The surface this binder must cover mixes two chemistries. Its middle is nonpolar, made of valines and a proline that need to be buried against greasy side chains, while its rim carries lysines, an arginine and an aspartate that need polar or oppositely charged partners. The target is an esterase, and the binder is a small helical protein of 91 residues. No binding was measured: the structures and the outcomes below are all computational predictions.

Target sequence: MYSTETAIRVRYAETDRMGFCYYGNYAQYFEVARVEALRALGISYKMLEDEGILLPVVSFHIDYKSPAYYDDELIIKCDVRELPGVKITFDYKTFRDETLLNEASTTLVFVKSTDNKPMRIPNELLTKFTPYYN

Starting binder sequence: GLSFEERLRLFSLAVAFKELGPELAEKYPSPEFKALLESLAEAAKSIDSITEEDVRTIEIAMSHLDSEDSDRVLDAQDALEEKFRRELAAQ

Co-folded model of the target and the binder:
Amino acid sequence: MYSTETAIRVRYAETDRMGFCYYGNYAQYFEVARVEALRALGISYKMLEDEGILLPVVSFHIDYKSPAYYDDELIIKCDVRELPGVKITFDYKTFRDETLLNEASTTLVFVKSTDNKPMRIPNELLTKFTPYYN
Amino acid sequence: GLSFEERLRLFSLAVAFKELGPELAEKYPSPEFKALLESLAEAAKSIDSITEEDVRTIEIAMSHLDSEDSDRVLDAQDALEEKFRRELAAQ
């Protein structure tokens, strides 16, 4: 399956007064991870938008296992769960060194901006994923 | 607001979900998906009652389906949209 990694450094502004990375930051960290995963295949959100394709997030799930702290370096492993169709699902695992801090997922739907109709991933984009699947 | 074209497409999608609803509810038996089907069955009552909230409801409902079923819904929507255009043109 298609997989990438992204490194994020936890900044002071991203921690609460207890020194923990605020749990809501992970939505932004995962957005960075999935945007970079798509960019590595030559797919940018700007290119999609310029072509009238929207990719709204329709679900986000996260299971927290251990906290992150100021100045931790996080490695976010991002997997595209299955070959995209009308939807694309990203699975994330966040690590500090070898320690798993959380597991998460986002599901997005391809949508035509002109009429708000869900659409299939265009074939020219789909073929970029096919080498990573059976 | 929504344009006529958007309302027609959203309405056609809502009707497609309603027509496939019993089969889809059996295959995807979560309470969350059942609630989405019920909302779309309500939206399927009139093209004039389609709202921007239905855009989001449809996106979420599509995300519950595997690729085969999402294709079936889109194909049904295309057929229903053509049917409704003919019916509206006859008024």
């Amino acid at each position: 399956m298609y997989s990438t990694e992204t490194a994020i450094r936890v900044r002071y502004a991203e921690t609460d007064r207890m020194g923990f990375c605020y749990y809501g930051n992970y939505a932004q960290y995962f957005e960075v991870a999935r945007v970079e995963a798509l960019r590595a295949l030559g797919i940018s959100y700007k290119m999609l938008e310029d072509e009238g394709i929207l990719l709204p997030v329709v679900s986000f799930h996260i299971d927290y296992k251990s906290p992150a702290y100021y100045d931790d370096e996080l490695i976010i492993k991002c997997d595209v769960r299955e070959l995209p169709g009308v939807k694309i699902t990203f699975d994330y695992k966040t690590f500090r060194d070898e320690t798993l801090l959380n597991e998460a997922s986002t599901t997005l739907v391809f949508v035509k901006s002109t009429d708000n109709k869900p659409m299939r991933i265009p074939n020219e984009l789909l073929t970029k994923f096919t080498p990573y699947y059976n | 607001g929504l344009s006529f074209e958007e309302r027609l497409r959203l309405f056609s999608l809502a009707v497609a979900f309603k027509e496939l609803g019993p089969e889809l509810a059996e295959k995807y038996p979560s309470p969350e998906f059942k609630a989405l089907l019920e909302s779309l069955a309500e939206a399927a009552k009139s093209i004039d009652s389609i709202t921007e909230e239905d855009v989001r409801t449809i996106e979420i409902a599509m995300s519950h389906l595997d690729s085969e079923d999402s294709d079936r819904v889109l194909d049904a929507q295309d057929a229903l949209e053509e049917k409704f255009r003919r019916e509206l043109a006859a008024q």

On the target, V58, V86, V109, V111 and P118 supply most of the nonpolar surface. K87, K117 and R120 bring positive charge, and D115 and N116 sit together on a loop. The starting binder met them with helices 1, 3 and 4. Each mutant below was built on the best design so far, called the template.

## Mutant 1: R9->S + M62->W

In the starting design, the binder's R9, on helix 1, packed against the target's D115 and formed a salt bridge with it. M62, on helix 3, lay against V86 and P118. The double substitution traded a charged side chain for a small polar one and a flexible nonpolar one for a large aromatic.

The affinity of the binder for the target following R9->S + M62->W was predicted to increase relative to the starting design, so this mutant became the template. S9 kept only light contact with D115 and K117. W62 reached V86, V109, P118 and M119, and its side chain hydrogen-bonded to the backbone of V86. The wider aromatic contact may have outweighed the lost salt bridge, though the two changes were not separated.

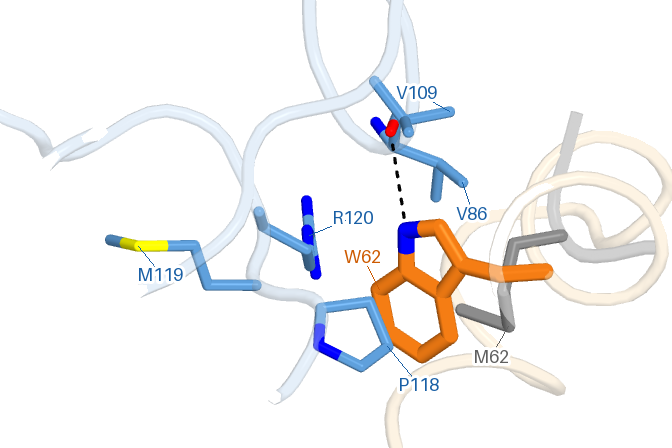
Close-up of M62->W, with the old side chain in gray, the new one in orange and the target's V86, V109, P118, M119 and R120 in blue. These views use one predicted model apiece and draw its polar contacts as dashes; the text counts only contacts that most of the models share.

## Mutant 2: S67->P

S67 sits on helix 4 of the binder, where it made only slight contact with the target's V86 and R120. Proline is nonpolar and more rigid.

As a variant, S67->P was predicted to be neutral for binding, and the template was kept. The backbone at P67 now hydrogen-bonded to R120, and L74 picked up packing against K117. These gains brought no predicted benefit, and the contacts do not show why.

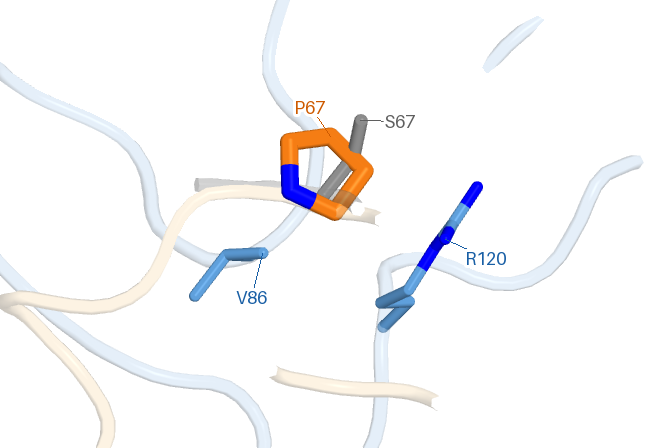
Close-up of S67->P, with the target's V86 and R120.

## Mutant 3: E59->Q + D78->E

E59, on helix 3, packed against the target's P56, V109 and V111. D78, on helix 4, held a salt bridge with K117. One substitution removed a negative charge and the other lengthened an acidic side chain.

The binder with E59->Q + D78->E was predicted to be a stronger hit than the template, and it took over that role. Q59 still packed on V109 and V111 but no longer on P56, while E78 was left with only a light touch on K117. An uncharged glutamine probably sits more easily than a glutamate beside valines. Since the salt bridge weakened at the same time, the gain cannot be assigned to either change.

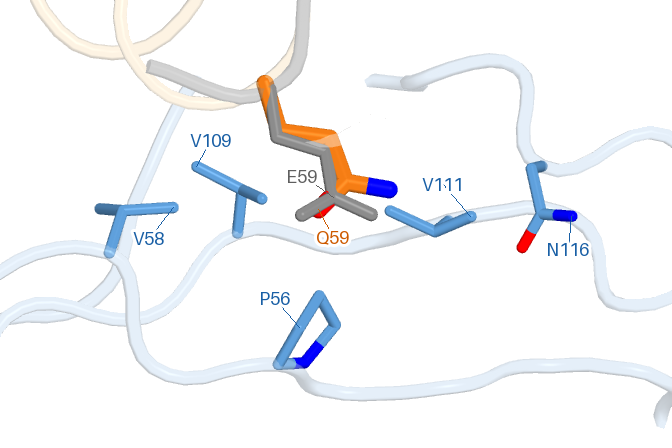
Close-up of E59->Q, with the target's P56, V58, V109, V111 and N116.

## Mutant 4: L10->I + L13->S + L65->I

Two of these leucines are on helix 1: L10 grazed the target's D115 and N116, and L13 packed on P118. The third, L65, lies in the loop after helix 3 and lightly touched V86.

The triple substitution was expected to weaken binding severely, so the template stayed. S13 lost steady contact with the target, and I10 kept only a faint touch on N116. I65 did gain a backbone hydrogen bond to K87, but packing by I58, Q59 and I60 on the nonpolar centre disappeared. Serine is too small and polar to replace leucine's packing, which may be part of the cause; the three changes were never tested apart.

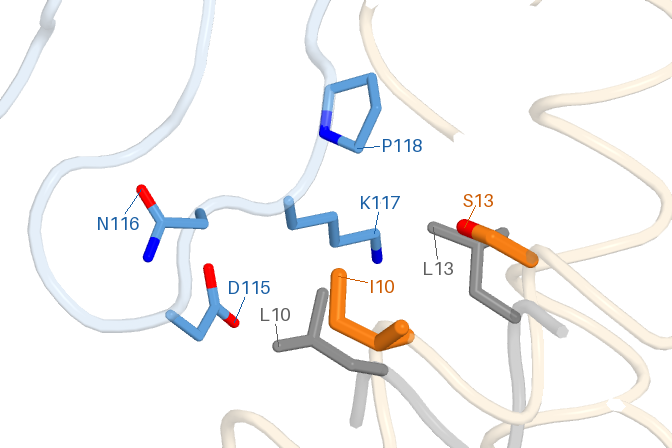
Close-up of L13->S and L10->I, with the target's D115, N116, K117 and P118.

## Mutant 5: V55->M + D66->Y

V55, on helix 3, packed on the target's N116. D66, in the loop before helix 4, came only slightly near V86.

If the template is edited by V55->M + D66->Y, the prediction is that it will bind the target just as strongly. The template was therefore retained. M55 still packed on N116, Y66 still only brushed V86, and S9 gained packing on D115. With contacts so little altered, an unchanged prediction is unsurprising.

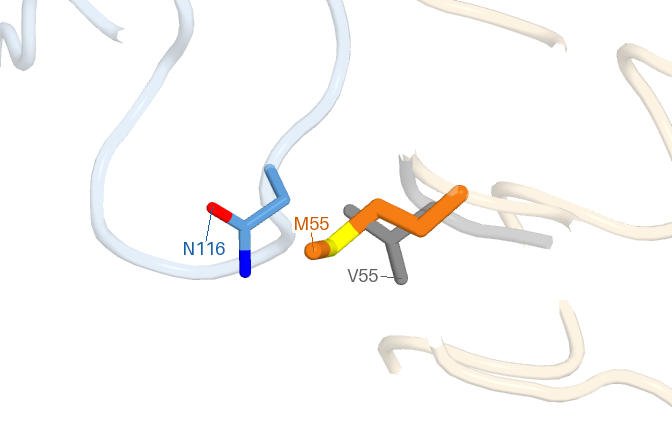
Close-up of V55->M, with the target's N116.

## Mutant 6: W62->R + S63->K + L65->V

W62 was now the broadest contact on helix 3, packing on the target's V86, V109, P118, M119 and R120 and hydrogen-bonding to the backbone of V86. Its neighbour S63 made a backbone hydrogen bond to K87, and L65 lightly touched V86. Two of the three replacements were positively charged.

Once W62->R + S63->K + L65->V was introduced, the binder became a much weaker one by prediction, and the template was unchanged. The model could not place this mutant reliably on the target, so no new contacts can be described. Two added positive charges near K87 and R120 would be expected to repel, a plausible reason but not one the structure can confirm.

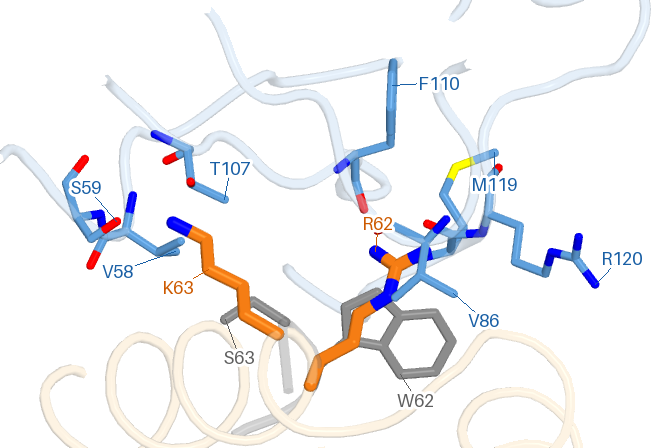
Close-up of W62->R and S63->K, with the mutant laid onto the earlier design's pose and the target's V58, S59, V86, T107, F110, M119 and R120.

## Mutant 7: E6->A + W62->Y

E6, on helix 1, packed on the target's D115 and hydrogen-bonded to N116. W62 had the same broad contacts as before. Here the acid became a small methyl group and the tryptophan a smaller aromatic.

The affinity of the binder following E6->A + W62->Y was predicted to decrease greatly relative to the template, which was kept. A6 still lay against D115 but had no hydrogen bond to N116. Y62 covered only V86 and P118. Q59 gained a hydrogen bond to the backbone of N116 yet stopped packing on V109. Less buried surface and a lost polar contact both fit the result, and their shares are unknown.

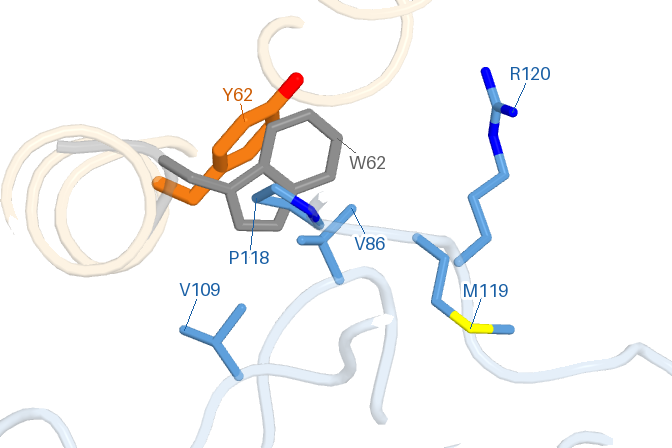
Close-up of W62->Y, with the target's V86, V109, P118, M119 and R120.

## Mutant 8: S67->I + Q77->W

Both positions are on helix 4. S67 only grazed the target's V86 and R120, whereas Q77 packed on K117 and hydrogen-bonded to it.

As a variant, S67->I + Q77->W was predicted to be strongly destabilizing for binding, and the template stood. I67 packed on R120, and W77 still packed on K117 but without the hydrogen bond. W62 also lost its contact with R120. Placing a nonpolar side chain against a charged arginine, and giving up a polar bond to a lysine, are both poor exchanges; either could have contributed.

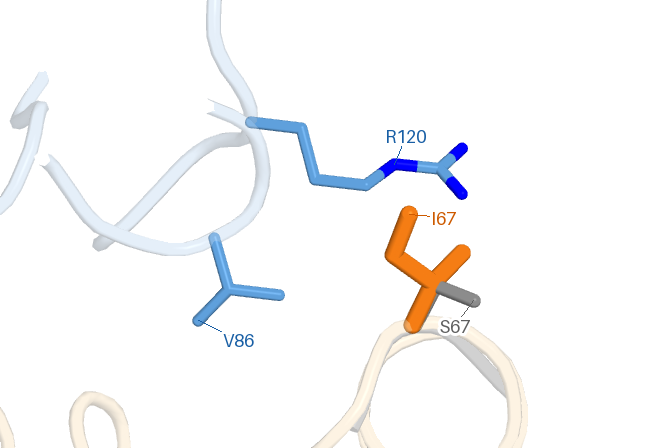
Close-up of S67->I, with the target's V86 and R120.

## Mutant 9: L10->N

L10 on helix 1 made only slight contact with the target's D115 and N116, a polar stretch of loop. Asparagine is of similar size but polar.

The binder with L10->N was predicted to be a stronger hit than the template, and it became the new one. N10 hydrogen-bonded to the backbone of D115. Nearby, S9 hydrogen-bonded to D115 and packed on it, and Q59 hydrogen-bonded to the backbone of N116, while V55 lost its packing there. As the only substitution, L10->N accounts for the gain, probably because a polar side chain suits this loop better than leucine.

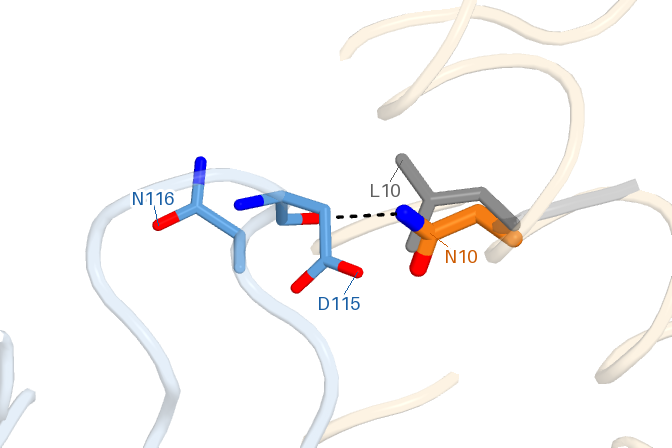
Close-up of L10->N, with the target's D115 and N116.

## Mutant 10: S9->R

In the new template, S9 packed on the target's D115 and hydrogen-bonded to it. This substitution restored the arginine of the starting design, now beside N10.

S9->R was expected to weaken binding, and the template was not replaced. R9 regained its salt bridge with D115 but also packed on K117, and Q77 lost its own packing on that lysine. The likely cost is an arginine set against a lysine, two positive charges together.

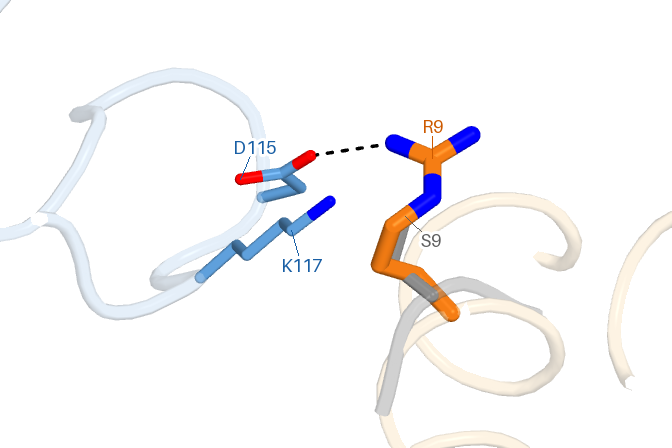
Close-up of S9->R, with the target's D115 and K117.

## Mutant 11: I58->W + S67->E

I58, on helix 3, packed on the target's P118. S67, on helix 4, still only grazed V86 and R120. The pair introduced a much larger aromatic and a negative charge.

If the template is edited by I58->W + S67->E, it is predicted to bind the target far less strongly, so it was left as it was. E67 formed a salt bridge with K87, packed on G85 and hydrogen-bonded to the backbone of V86. W58, however, had no steady contact with the target, the whole binder shifted, and helix 1 lost N10's hydrogen bond and the packing of S9 and L13. Tryptophan may simply have been too bulky for isoleucine's place, but the pair leaves this open.

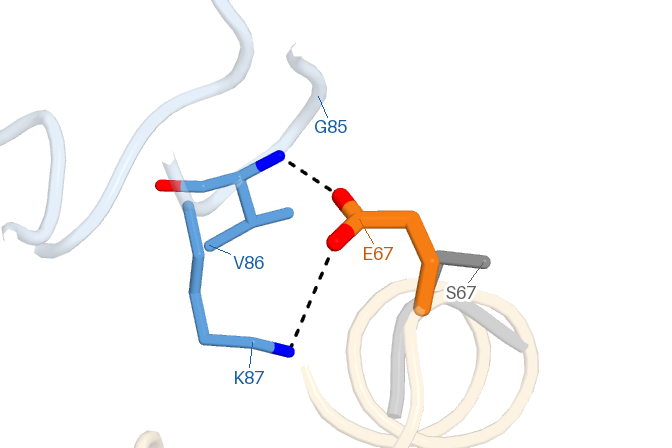
Close-up of S67->E, with the old binder laid onto the new pose and the target's G85, V86 and K87.

## Mutant 12: W62->M + S63->G + E82->P

W62 still spanned the target's V86, V109, P118, M119 and R120, with its hydrogen bond to the backbone of V86. S63 contributed a backbone hydrogen bond to K87. E82, farther along helix 4, had no steady contact with the target.

Once W62->M + S63->G + E82->P was introduced, the binder became a tighter one by prediction, and this mutant became the template. M62 packed on V86, V109 and P118, a narrower but still nonpolar contact. G63 kept the backbone bond to K87, L65 added another, S70 packed on V86, and S9 now also packed on K117. P82 touched nothing on the target. The extra contacts around V86 and K87 may have helped, but no single substitution can be credited.

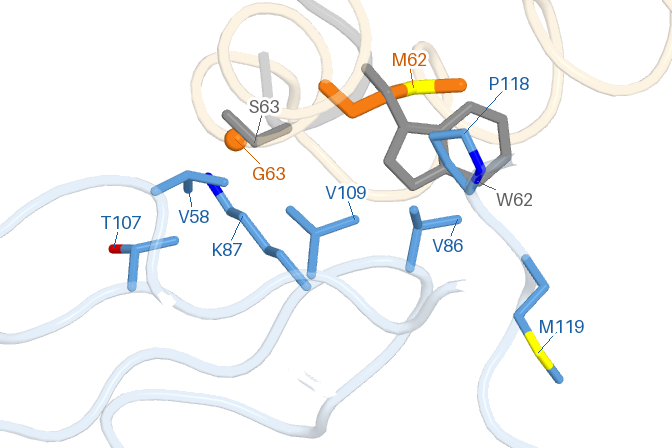
Close-up of W62->M and S63->G, with the target's V58, V86, K87, T107, V109, P118 and M119.

## Mutant 13: V55->I + L74->I

V55 on helix 3 now only grazed the target's N116. L74 on helix 4 packed on M119 and R120. Both substitutions kept the side chains nonpolar.

The affinity of the binder following V55->I + L74->I was predicted to be maintained relative to the template, which stayed in place. I55 and I74 reproduced the old contacts, and E78 moved its salt bridge from R120 to K117. Similar side chains making similar contacts probably explain the result.

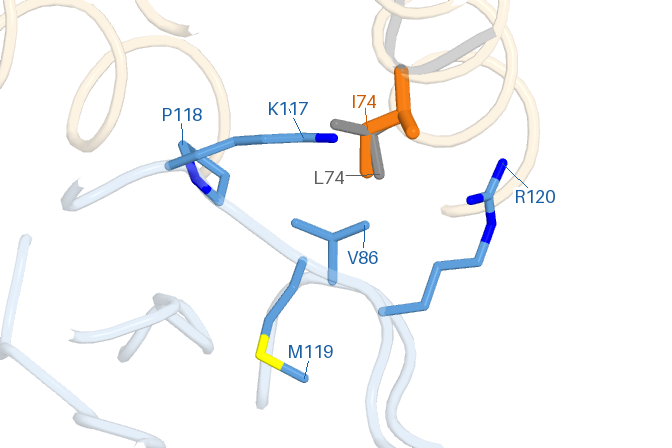
Close-up of L74->I, with the target's V86, K117, P118, M119 and R120.

## Mutant 14: I60->V + D75->E

I60, on helix 3, packed on the target's V58. D75, on helix 4, held a salt bridge with R120. Each substitution changed size but kept the chemical character.

As a variant, I60->V + D75->E was predicted to be neutral for binding, and the template was retained. V60 still packed on V58, but E75 had no steady contact with the target. Why losing that salt bridge cost nothing is not clear from the contacts.

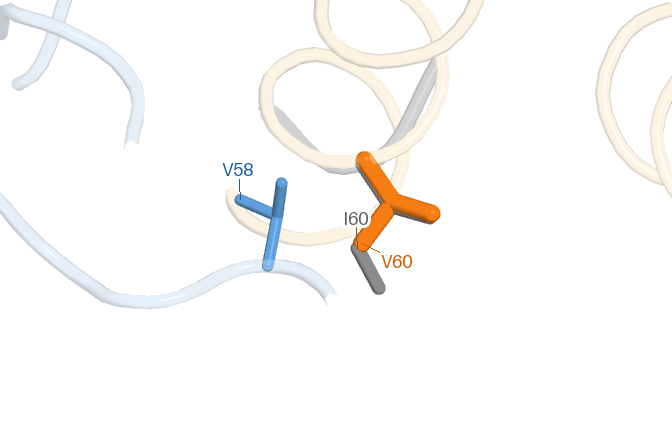
Close-up of I60->V, with the target's V58.

## Mutant 15: E5->R + S9->D

Both residues are on helix 1. E5 only brushed the target's D115, while S9 hydrogen-bonded to D115 and packed on D115 and K117. The pair put a positive charge at one position and a negative one at the other.

The binder with E5->R + S9->D was predicted to be a comparable hit to the template, which was kept. D9 packed on D115 despite the like charges, R5 remained at the edge of contact, and E78 lost its salt bridge with R120. R5's positive charge near D115 may have offset the repulsion from D9.

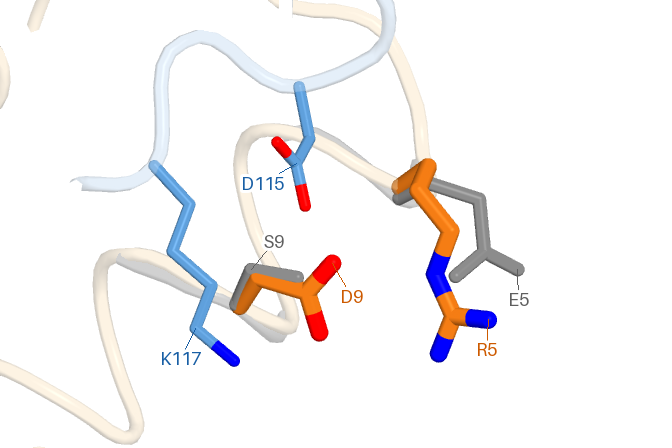
Close-up of S9->D and E5->R, with the target's D115 and K117.

## Mutant 16: L74->D + D75->E

L74 packed on the target's M119 and R120, and its neighbour D75 held a salt bridge with R120. The pair moved the acidic character and removed the nonpolar side chain.

L74->D + D75->E was expected to weaken binding severely, and the template was unchanged. D74 made only faint contact with V86, K117 and P118, E75 had no steady contact, and E78 lost its salt bridge with R120. Because D75->E had been tolerated alongside I60->V, the loss of leucine's nonpolar packing is the likelier cause, though L74->D was never tried alone.

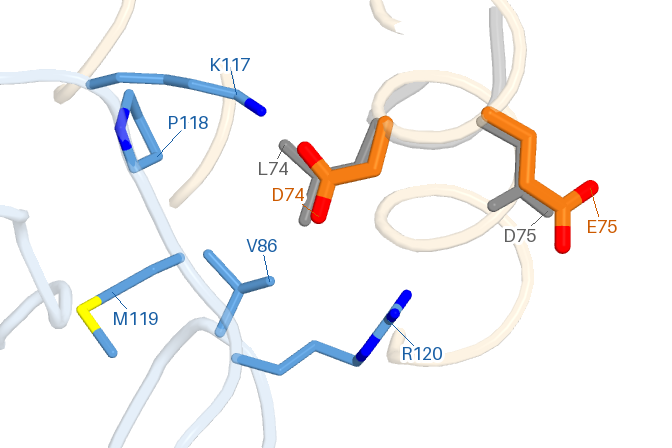
Close-up of L74->D and D75->E, with the target's V86, K117, P118, M119 and R120.

## The final design

The best design overall was mutant 12, predicted to bind far more strongly than the starting binder. It differs from the start by R9->S, L10->N, E59->Q, S63->G, D78->E and E82->P; position 62 had returned to methionine.

Final binder sequence: GLSFEERLSNFSLAVAFKELGPELAEKYPSPEFKALLESLAEAAKSIDSITEEDVRTIQIAMGHLDSEDSDRVLDAQEALEPKFRRELAAQ

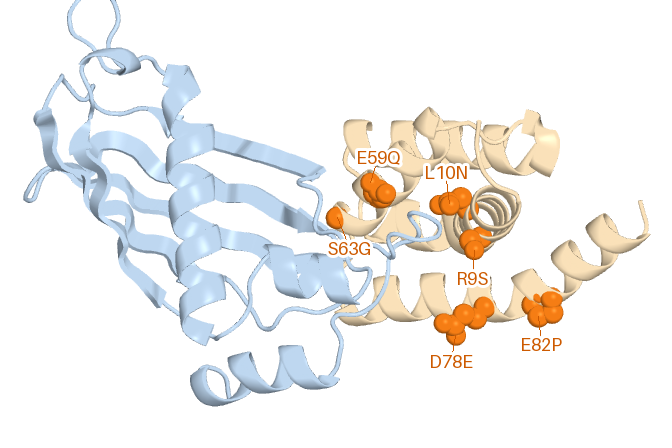
The whole final complex, with the target in pale blue, the binder in pale orange and the side chains that differ from the start as orange spheres.

## What this target wants from a binder

The predictions favor a nonpolar centre on helix 3. I58 should stay a modest nonpolar residue to pack on P118, and I60 can be isoleucine or valine against V58. Position 62 needs nonpolar reach over V86, V109 and P118. Methionine and tryptophan both appeared in improved designs, while arginine and tyrosine appeared only in much weaker ones, always with other changes. Glutamine at 59 suits the ground between V111 and N116, and position 63 works through its backbone, so glycine is acceptable there.

On helix 1, small or polar side chains suit the D115 and N116 loop. N10 has the clearest support, since it was tested alone. S9 was favored over arginine in the later template, E6 is worth keeping for its bond to N116, and L13 is better left nonpolar.

On helix 4, acidic residues at 71, 75 and 78 answer R120, though 75 and 78 tolerated some change. Q77 suits K117, and position 74 should remain leucine or isoleucine. Position 67 accepted proline without gain, while isoleucine and glutamate there came with large predicted losses in paired mutants.

What to avoid, then, is added positive charge near K87, K117 and R120, polar replacements for the nonpolar residues that pack, and oversized side chains where a modest one already fits. A new salt bridge is no guarantee either: R9 and E67 each formed one in designs predicted to bind less well.